# Side-chain swaps in a minibinder against a SnoaL-like protein

The target is a SnoaL-like domain-containing protein from Actinomycetes, and the binder is a helical miniprotein of 93 residues.

Target sequence: MSDVAAILTGMDRHDGARQRTERAAREHVAAFNAHDTARLLAGFTADARWATGQDVFVGTAALADVFDAGLWALDPALEVLSLVVGEDRAAAELRETLTFDGEVRTFTVAVFLDVDGDGLIRRGRVYREGSADLD

Starting binder: MTELARAIERALAEARTPADYRALVARLLIKRERLSDEEPEDKAAVKEGIREIFDRVGPDEAEFLKAIIRLYAGYSPKLEEFYEELSRDIFER

Co-folded model of the target and the binder:
Amino acid sequence: MSDVAAILTGMDRHDGARQRTERAAREHVAAFNAHDTARLLAGFTADARWATGQDVFVGTAALADVFDAGLWALDPALEVLSLVVGEDRAAAELRETLTFDGEVRTFTVAVFLDVDGDGLIRRGRVYREGSADLD
Amino acid sequence: MTELARAIERALAEARTPADYRALVARLLIKRERLSDEEPEDKAAVKEGIREIFDRVGPDEAEFLKAIIRLYAGYSPKLEEFYEELSRDIFER
């Protein structure tokens, strides 16, 4: 009885962590697609680190500036192509579209998100790729 | 002087805050990406606008703006080339 209860408790904890991590990843994409900086930042820890290209942005103030000053001007959108979810980490393949003065461009992006016990992203890393589509 | 050059001069005359300079840089990059070899005066106007912004901002804001330009360069070979040009002519001057 106690051994079974311990196993079931461990299984519930793992399922709960995975579900929390998936929710964080999907909420990140939804907030990004809304171009809602406040909603997006609510999904990060105060000291979160975000890596893209050669640069790392640290803290929600820096992230706000990247989104507000950098990204929203390109009218970006993300479509989840695939999502792999662990207990505290998610990896997503995303189709990203951007608009340069009325011209829509499409990219494939991989993002890795580390999610804490409260469901907040503490680290994100973005890779951009010009590779051909599988399909 | 072209219409784009006049618009840039007006925007620079009105800019006051880091947010103003950030918004202007983003708009200049988007515009620059769409310019062709048939528009050399407009290309030059965008570059001079960026030079003026970098002459006005402090070192911390300059590093942030460079990171934004690099972000855009990751989405456009034209802007990657432009970043290299800015590095030679403005950032390393």
């Amino acid at each position: 009885m106690s051994d079974v209860a311990a196993i079931l408790t461990g299984m519930d904890r793992h399922d709960g962590a995975r579900q929390r991590t998936e929710r964080a990843a999907r909420e990140h994409v939804a907030a990004f697609n809304a171009h809602d900086t406040a909603r997006l930042l609510a999904g990060f820890t105060a000291d979160a680190r975000w890596a893209t290209g050669q640069d790392v942005f640290v803290g929600t103030a820096a992230l706000a500036d990247v989104f507000d000053a950098g990204l929203w001007a390109l009218d970006p959108a993300l479509e989840v192509l695939s999502l792999v979810v662990g207990e505290d980490r998610a990896a997503a393949e995303l189709r990203e579209t951007l608009t340069f003065d009325g011209e829509v461009r499409t990219f494939t992006v991989a993002v890795f998100l580390d999610v804490d016990g409260d469901g907040l992203i503490r680290r994100g890393r973005v890779y951009r790729e010009g590779s051909a589509d599988l399909d | 002087m072209t219409e784009l050059a006049r618009a840039i001069e007006r925007a620079l005359a009105e800019a006051r805050t880091p947010a103003d300079y950030r918004a202007l840089v983003a708009r200049l990059l988007i515009k620059r990406e769409r310019l062709s070899d048939e528009e050399p005066e407009d290309k030059a106007a965008v570059k001079e606008g960026i030079r003026e912004i970098f002459d006005r901002v402090g070192p911390d804001e300059a590093e942030f703006l460079k990171a934004i330009i690099r972000l855009y360069a990751g989405y456009s070979p034209k802007l990657e080339e432009f970043y290299e040009e800015l590095s030679r002519d403005i950032f390393e001057r």

The target's site combines a helical stretch from Asp65 to Leu74 with neighbouring strands and loops. It offers hydrophobic side chains, including Phe57, Leu98, Phe100 and Phe107, among charged ones such as Asp55, Glu96, Asp101, Arg105 and Arg128. All structures and changes in binding described here come from computation, and none from experiment.

Each round makes one or two swaps in the binder and is compared with the reference, the best design up to that point.

1. What does p.Ser76Gln do in the loop after the binder's helix 4? Predicted affinity is far lower. Ser76 only grazes the target's Arg105, whereas glutamine hydrogen-bonds to it and lies against Phe100. These added contacts do not explain the loss, though the loop may need a small residue here.

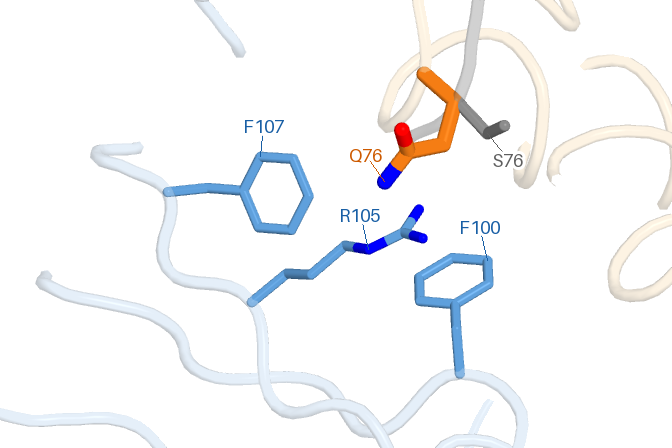
Close-up of p.Ser76Gln with target Phe100, Arg105 and Phe107, showing the old side chain in gray, the new one in orange and target residues in blue. Only one of the repeated predictions is pictured each time, with dashes for its possible hydrogen bonds; the discussion ignores those that don't recur across predictions.

2. How does the binder fare with p.Ile30Asn in helix 2 and p.Arg70Met in helix 4? It ranks far worse, and no reliable complex emerges. Ile30 normally nestles against the target's Ala73, Leu74, Phe100 and Asp101, while Arg70 forms a salt bridge with target Asp55. One swap puts a polar group on a mostly hydrophobic patch and the other removes a charge pair, so either could be responsible.

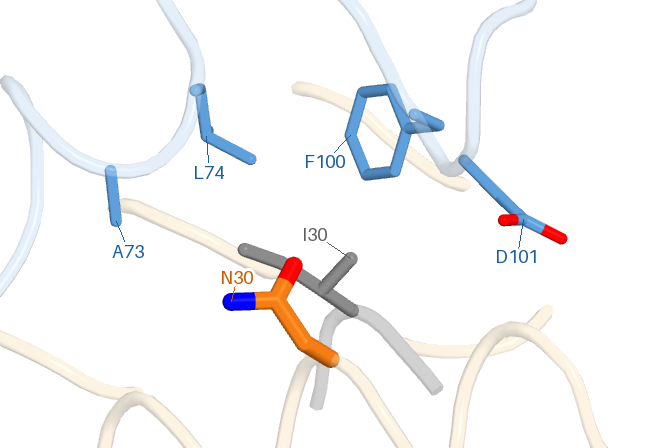
The p.Ile30Asn swap with target Ala73, Leu74, Phe100 and Asp101.

3. What follows from p.Lys31Glu in helix 2 together with p.Leu79Arg in helix 5? Predicted affinity decreases sharply, leaving the binder's placement uncertain. Lys31 pairs with the target's Asp101, which glutamate would be expected to repel. Leu79 brushes target Phe100, and arginine brings a charge to that nonpolar spot. The two effects cannot be separated.

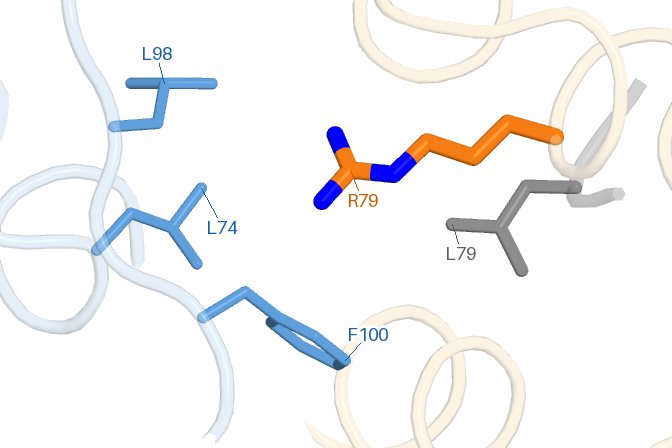
The p.Leu79Arg swap with target Leu74, Leu98 and Phe100.

4. Does p.Ala67Asn in helix 4 change the ranking? The design ranks about the same, so the reference stays. Alanine rests on the target's Phe57, while asparagine gives up that contact and just reaches Asp55. Elsewhere, binder Phe64 gains contact with target Ala69 and binder Arg22 lies less closely against Asp65. The Phe57 contact appears dispensable in this setting.

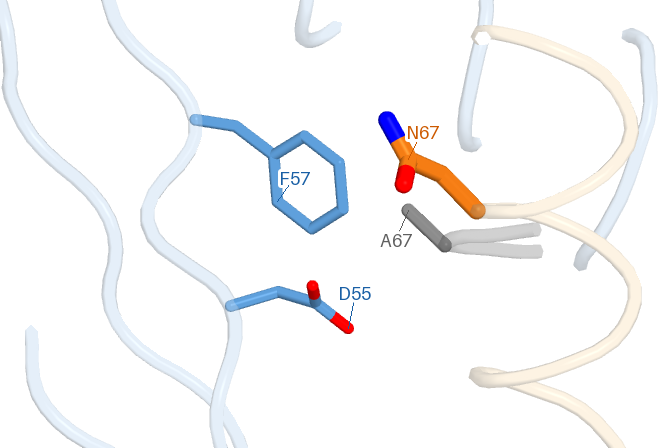
The p.Ala67Asn swap with target Asp55 and Phe57.

5. What is the effect of p.Tyr75Asp at the end of helix 4? The binder is predicted to bind far more weakly and has no dependable docked position. Tyr75 sits among the target's Leu98, Phe100 and Phe107 and hydrogen-bonds to Glu96 and Arg128. Aspartate probably fails to fill this space, and it brings a negative charge toward Glu96.

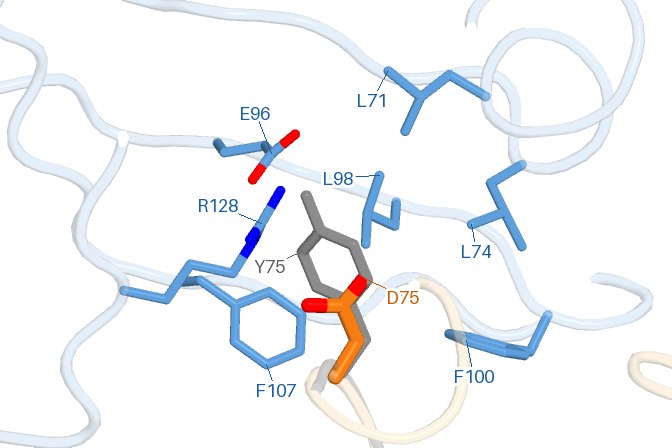
The p.Tyr75Asp variant laid onto the earlier design's pose, with target Glu96, Leu98, Phe100, Phe107 and Arg128.

6. Where do p.Ala67Gly and p.Tyr72Arg, both in helix 4, leave the design? It ranks far worse, with no trustworthy arrangement of the two chains. Tyr72 covers the target's Gly70 and Leu74 and hydrogen-bonds to the Gly70 backbone, a role that a flexible, charged arginine may fill poorly. Glycine removes the methyl group facing target Phe57 and tends to loosen helices, so it may share the blame.

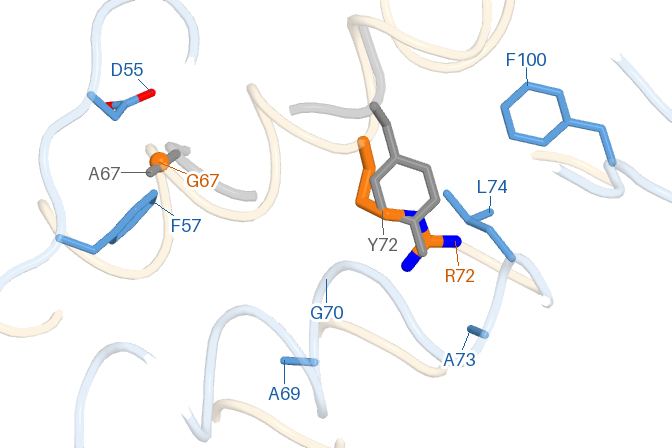
The p.Tyr72Arg and p.Ala67Gly swaps with target Phe57, Gly70 and Leu74.

7. What comes of combining p.Glu33Asn in helix 2 with p.Ala67Val in helix 4? Predicted affinity is much lower. Asn33 still touches the target's Phe100 but lacks glutamate's salt bridge to Arg105. Val67 keeps target Phe57 and adds Asp55, though its branched side chain suits helices less well than alanine. Either swap could be costly, and gains elsewhere, including a salt bridge from binder Arg34 to target Asp101, do not compensate.

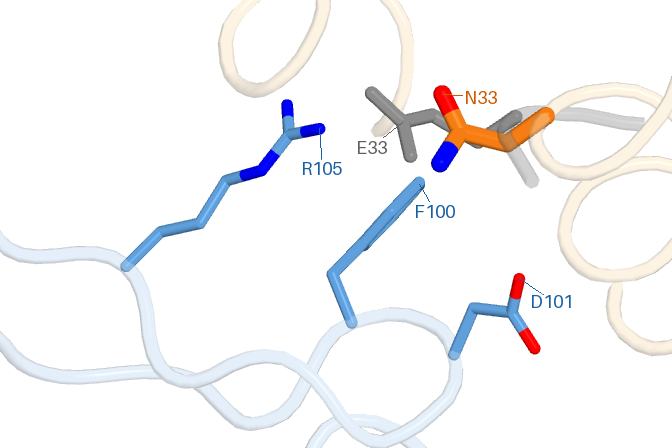
The p.Glu33Asn swap with target Phe100, Asp101 and Arg105.

8. How does p.Tyr75Trp in helix 4 compare with the reference? It is predicted to bind more weakly. Tryptophan keeps tyrosine's neighbours and also reaches the target's Leu71 and Leu74, but it hydrogen-bonds only to Glu96, losing the bond to Arg128. The loss is milder than with aspartate, which suggests that an aromatic ring does part of the job and tyrosine's hydroxyl completes it.

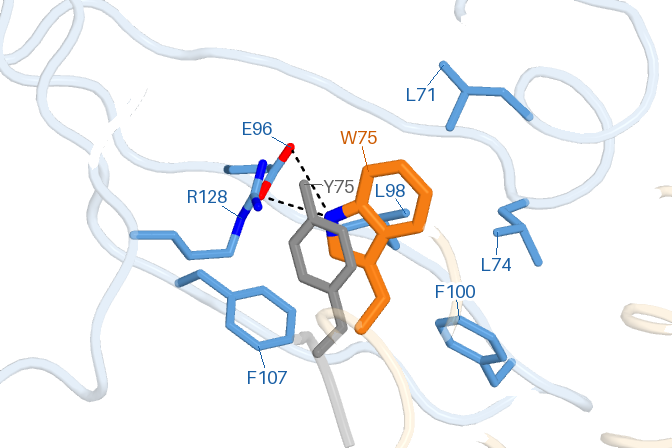
The p.Tyr75Trp swap with target Leu71, Leu74, Glu96, Phe100 and Arg128.

9. What does p.Glu33Asp in helix 2 bring? Predicted affinity increases, and this design becomes the reference. Like glutamate, aspartate touches the target's Phe100, pairs with Arg105 and sits near the like-charged Glu103. Binder Phe64 gains contact with target Ala69, but it also does so in round 4 without benefit. The contacts leave the gain unexplained, although a shorter side chain may hold the salt bridge with less loss of freedom.

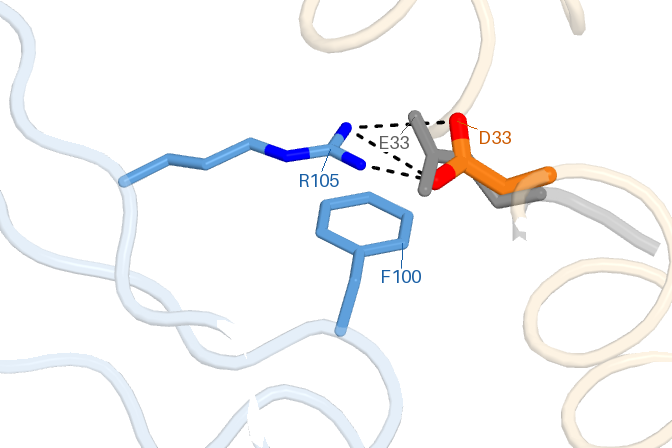
The p.Glu33Asp swap with target Phe100 and Arg105.

10. With Asp33 in place, what do p.Lys31Tyr in helix 2 and p.Ser76Ile in the loop after helix 4 do? The pair ranks far worse, and the complex cannot be modelled with confidence. Tyrosine cannot reproduce lysine's salt bridge to the target's Asp101. Isoleucine adds branched bulk where serine skims target Arg105. Crowding at position 76 would fit round 1, but neither swap is isolated here.

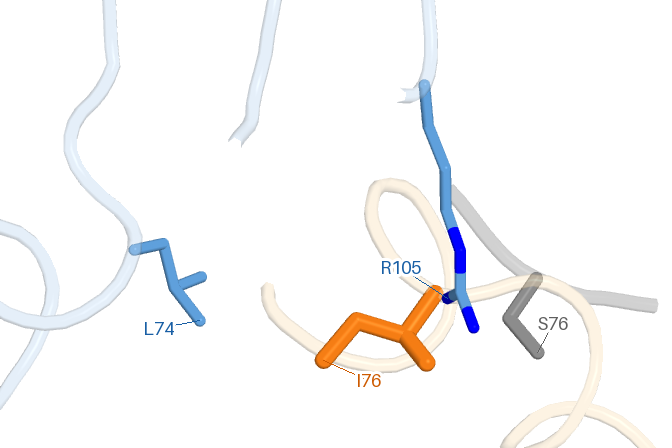
The p.Ser76Ile swap with target Leu74 and Arg105.

11. What happens with p.Leu79Ala in helix 5? Predicted affinity decreases steeply. Leucine makes only glancing contact with the target's Phe100, and alanine makes no lasting contact at all. Binder Tyr75, however, loses both its hydrogen bond and its close fit with target Glu96. Leu79 may therefore act as a support that keeps Tyr75 in position.

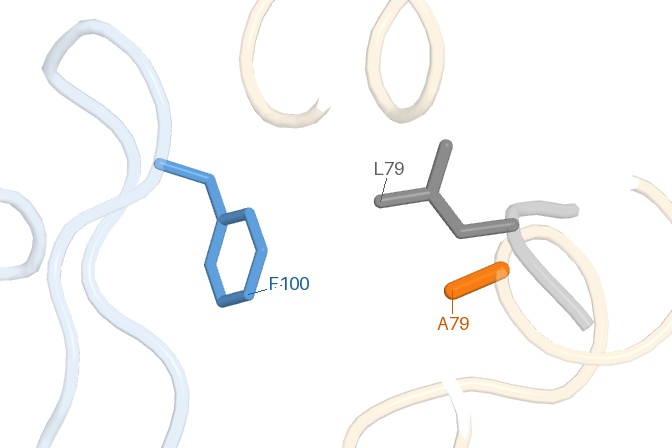
The p.Leu79Ala swap with target Phe100.

12. And if p.Arg34Phe in helix 2 accompanies p.Leu79Ala? Predicted affinity is again far lower than the reference's, this time without a credible binding position. Arg34 lies against the target's acidic Asp101, an unlikely partner for phenylalanine. Since removing Leu79 from beside target Phe100 is already very costly alone, this round says little about position 34.

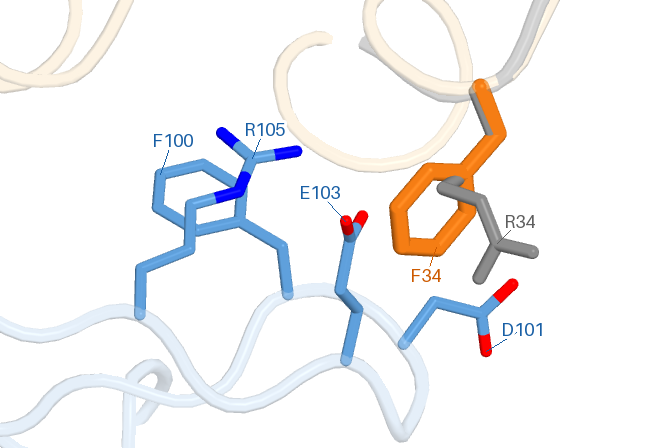
The p.Arg34Phe variant laid onto the earlier design's pose, with target Phe100, Asp101, Glu103 and Arg105.

13. How does p.Ile30Phe in helix 2 turn out? The binder is predicted to bind much more weakly. Phenylalanine keeps the target's Leu74 and reaches Gly70, but loses isoleucine's contacts with Ala73, Phe100 and Asp101. Binder Arg22 and Phe64 also part from target Ala69. The larger ring seems to shift the interface, so shape probably matters here along with hydrophobicity.

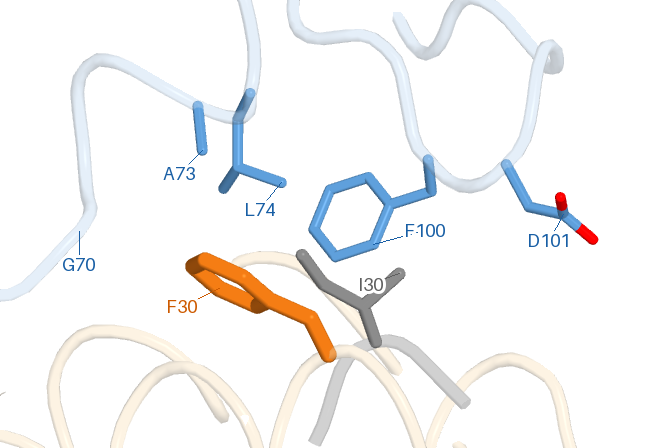
The p.Ile30Phe swap with target Gly70, Ala73, Leu74, Phe100 and Asp101.

14. What results from p.Arg34Gln in helix 2 plus p.Gly74Ala in helix 4? Predicted affinity is essentially unchanged, and the reference stays. Gln34 keeps arginine's contact with the target's Asp101 and hydrogen-bonds to Glu103. Ala74, like glycine, only skirts target Arg128. Unless the swaps offset each other, position 34 can do without a positive charge and position 74 has room for a side chain.

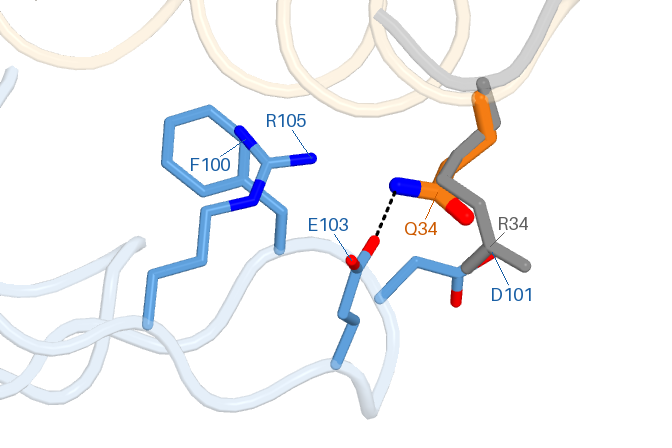
The p.Arg34Gln swap with target Phe100, Asp101, Glu103 and Arg105.

15. What about p.Ala19Gln in helix 2 with p.Gly74Gln in helix 4? The design ranks better and becomes the reference, carrying both swaps forward with Asp33. Gln74 spans a gap that glycine leaves open, lying along the target's Arg128 and hydrogen-bonding to both it and Thr52. Residue 19 has no persistent target contact before or after. Gln74 is thus the likelier source of the gain, though it is not tested alone.

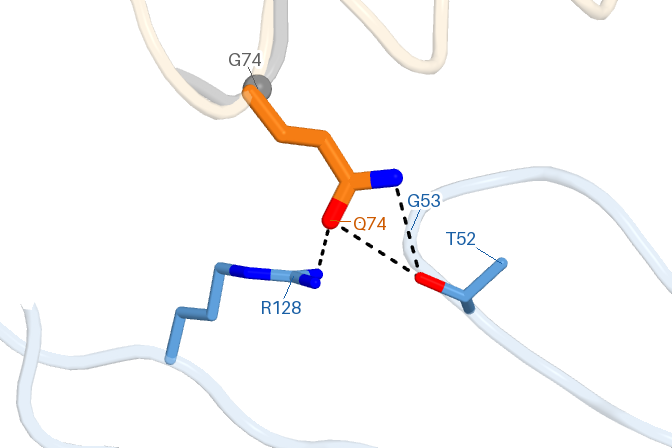
The p.Gly74Gln swap with target Thr52, Gly53 and Arg128.

16. How does this reference respond to p.Arg34Trp in helix 2? Predicted affinity is far lower. Arg34 now hydrogen-bonds to the backbone of the target's Phe100 and Asp101. Tryptophan bonds to Asp101 but loses those backbone links, and binder Ile30 slips away from Phe100. Taken with rounds 12 and 14, this suggests that the spot suits a flexible polar side chain better than a rigid ring.

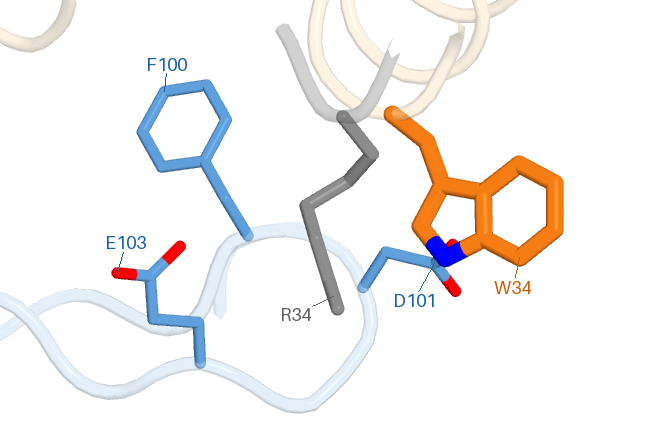
The p.Arg34Trp swap with target Phe100, Asp101 and Glu103.

17. Where do p.Ala67Lys in helix 4 and p.Ser76Glu in the following loop place the design? It ranks far worse. Lys67 retains the target's Phe57 and adds Asp55, while Glu76 meets Phe100 and turns serine's faint contact with Arg105 into a salt bridge. Binder Ile30 loses target Ala73. These contacts do not readily account for the drop, which echoes the other enlargements of Ser76, although Lys67 may contribute.

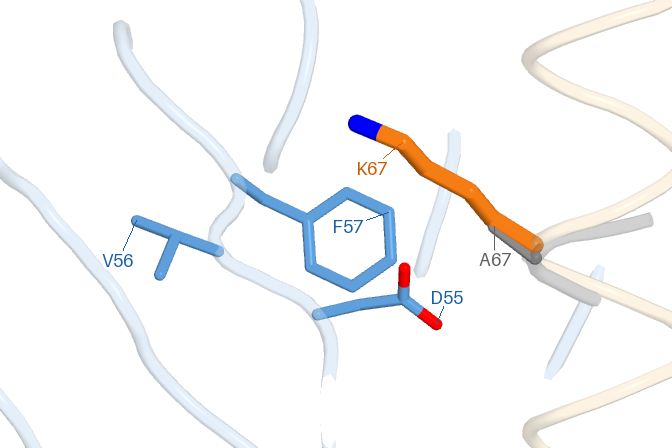
The p.Ala67Lys swap with target Asp55, Val56 and Phe57.

18. What do p.Phe64Leu in helix 4 and p.Glu92Pro in helix 5 amount to? Predicted affinity decreases. Phe64 spreads over the target's Asp65, Val66 and Ala69, whereas leucine reaches only Asp65, and binder Ile30 and Ile68 each lose a contact too. Residue 92 stays clear of the target in both forms. Reduced coverage of the target's helix is a plausible cause, but proline could also disturb the binder's last turn.

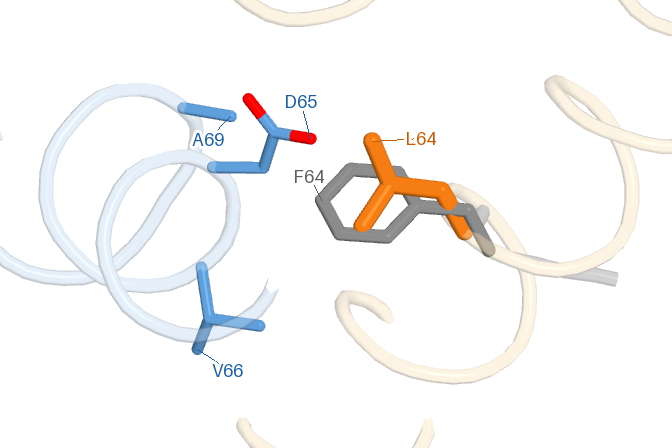
The p.Phe64Leu swap with target Asp65, Val66 and Ala69.

19. What is the outcome of p.Tyr72His with p.Gln74Glu, both in helix 4? The binder is predicted to bind more weakly. His72 keeps the hydrogen bond to the target's Gly70 backbone and the contact with Leu74, but no longer covers Gly70 or Phe100. Glu74 still bonds to target Thr52, adds a bond to the Gly53 backbone and forms a salt bridge with Arg128. The smaller ring or the cost of burying a charge might outweigh those additions.

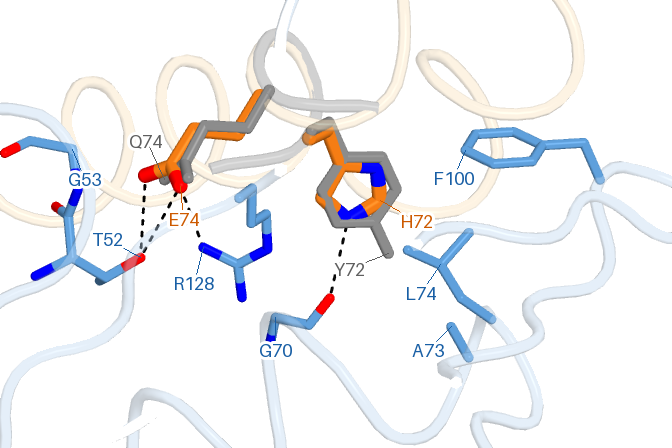
The p.Gln74Glu and p.Tyr72His swaps with target Thr52, Gly53, Gly70, Leu74, Phe100 and Arg128.

The best design overall comes from round 15 and carries p.Ala19Gln, p.Glu33Asp and p.Gly74Gln. It ranks far better than the starting binder, and its interface is predicted with confidence.

Final binder: MTELARAIERALAEARTPQDYRALVARLLIKRDRLSDEEPEDKAAVKEGIREIFDRVGPDEAEFLKAIIRLYAQYSPKLEEFYEELSRDIFER

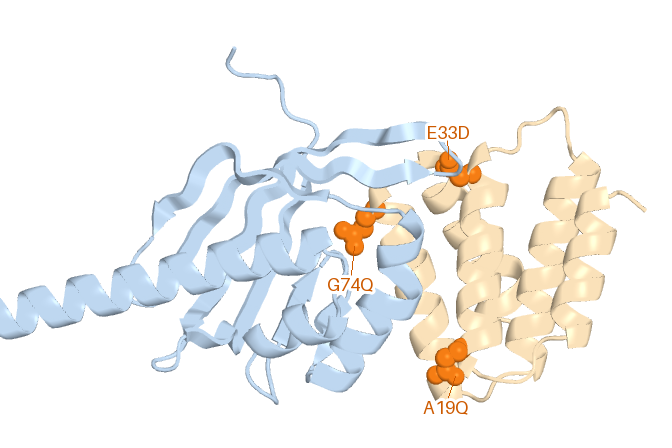
The whole final complex, with the target in pale blue, the binder in pale orange and the side chains that differ from the start as orange spheres.

For this target, the predictions favor a hydrophobic centre held by the binder's helices 2 and 4. Tyr75 supplies a ring for the target's Leu98, Phe100 and Phe107 and a hydroxyl for Glu96 and Arg128, apparently supported by binder Leu79. Position 30 favors isoleucine's compact shape against target Ala73, Leu74 and Phe100. Large aromatic residues at 64 and 72 seem to suit the target's helix, though that evidence comes from paired swaps.

Around this centre, the predictions favor aspartate at 33 opposite target Arg105, a flexible polar residue at 34 beside Asp101 and, probably, glutamine at 74 between Thr52 and Arg128. The final design also keeps salt bridges from binder Arg22 and Arg70 to target Asp65 and Asp55, whose individual value is untested.

The predictions disfavor bulky rings at 30 and 34, replacing Tyr75, trimming Leu79 and enlarging Ser76. Extra contacts alone are a poor guide, since several swaps that add them still lower predicted affinity.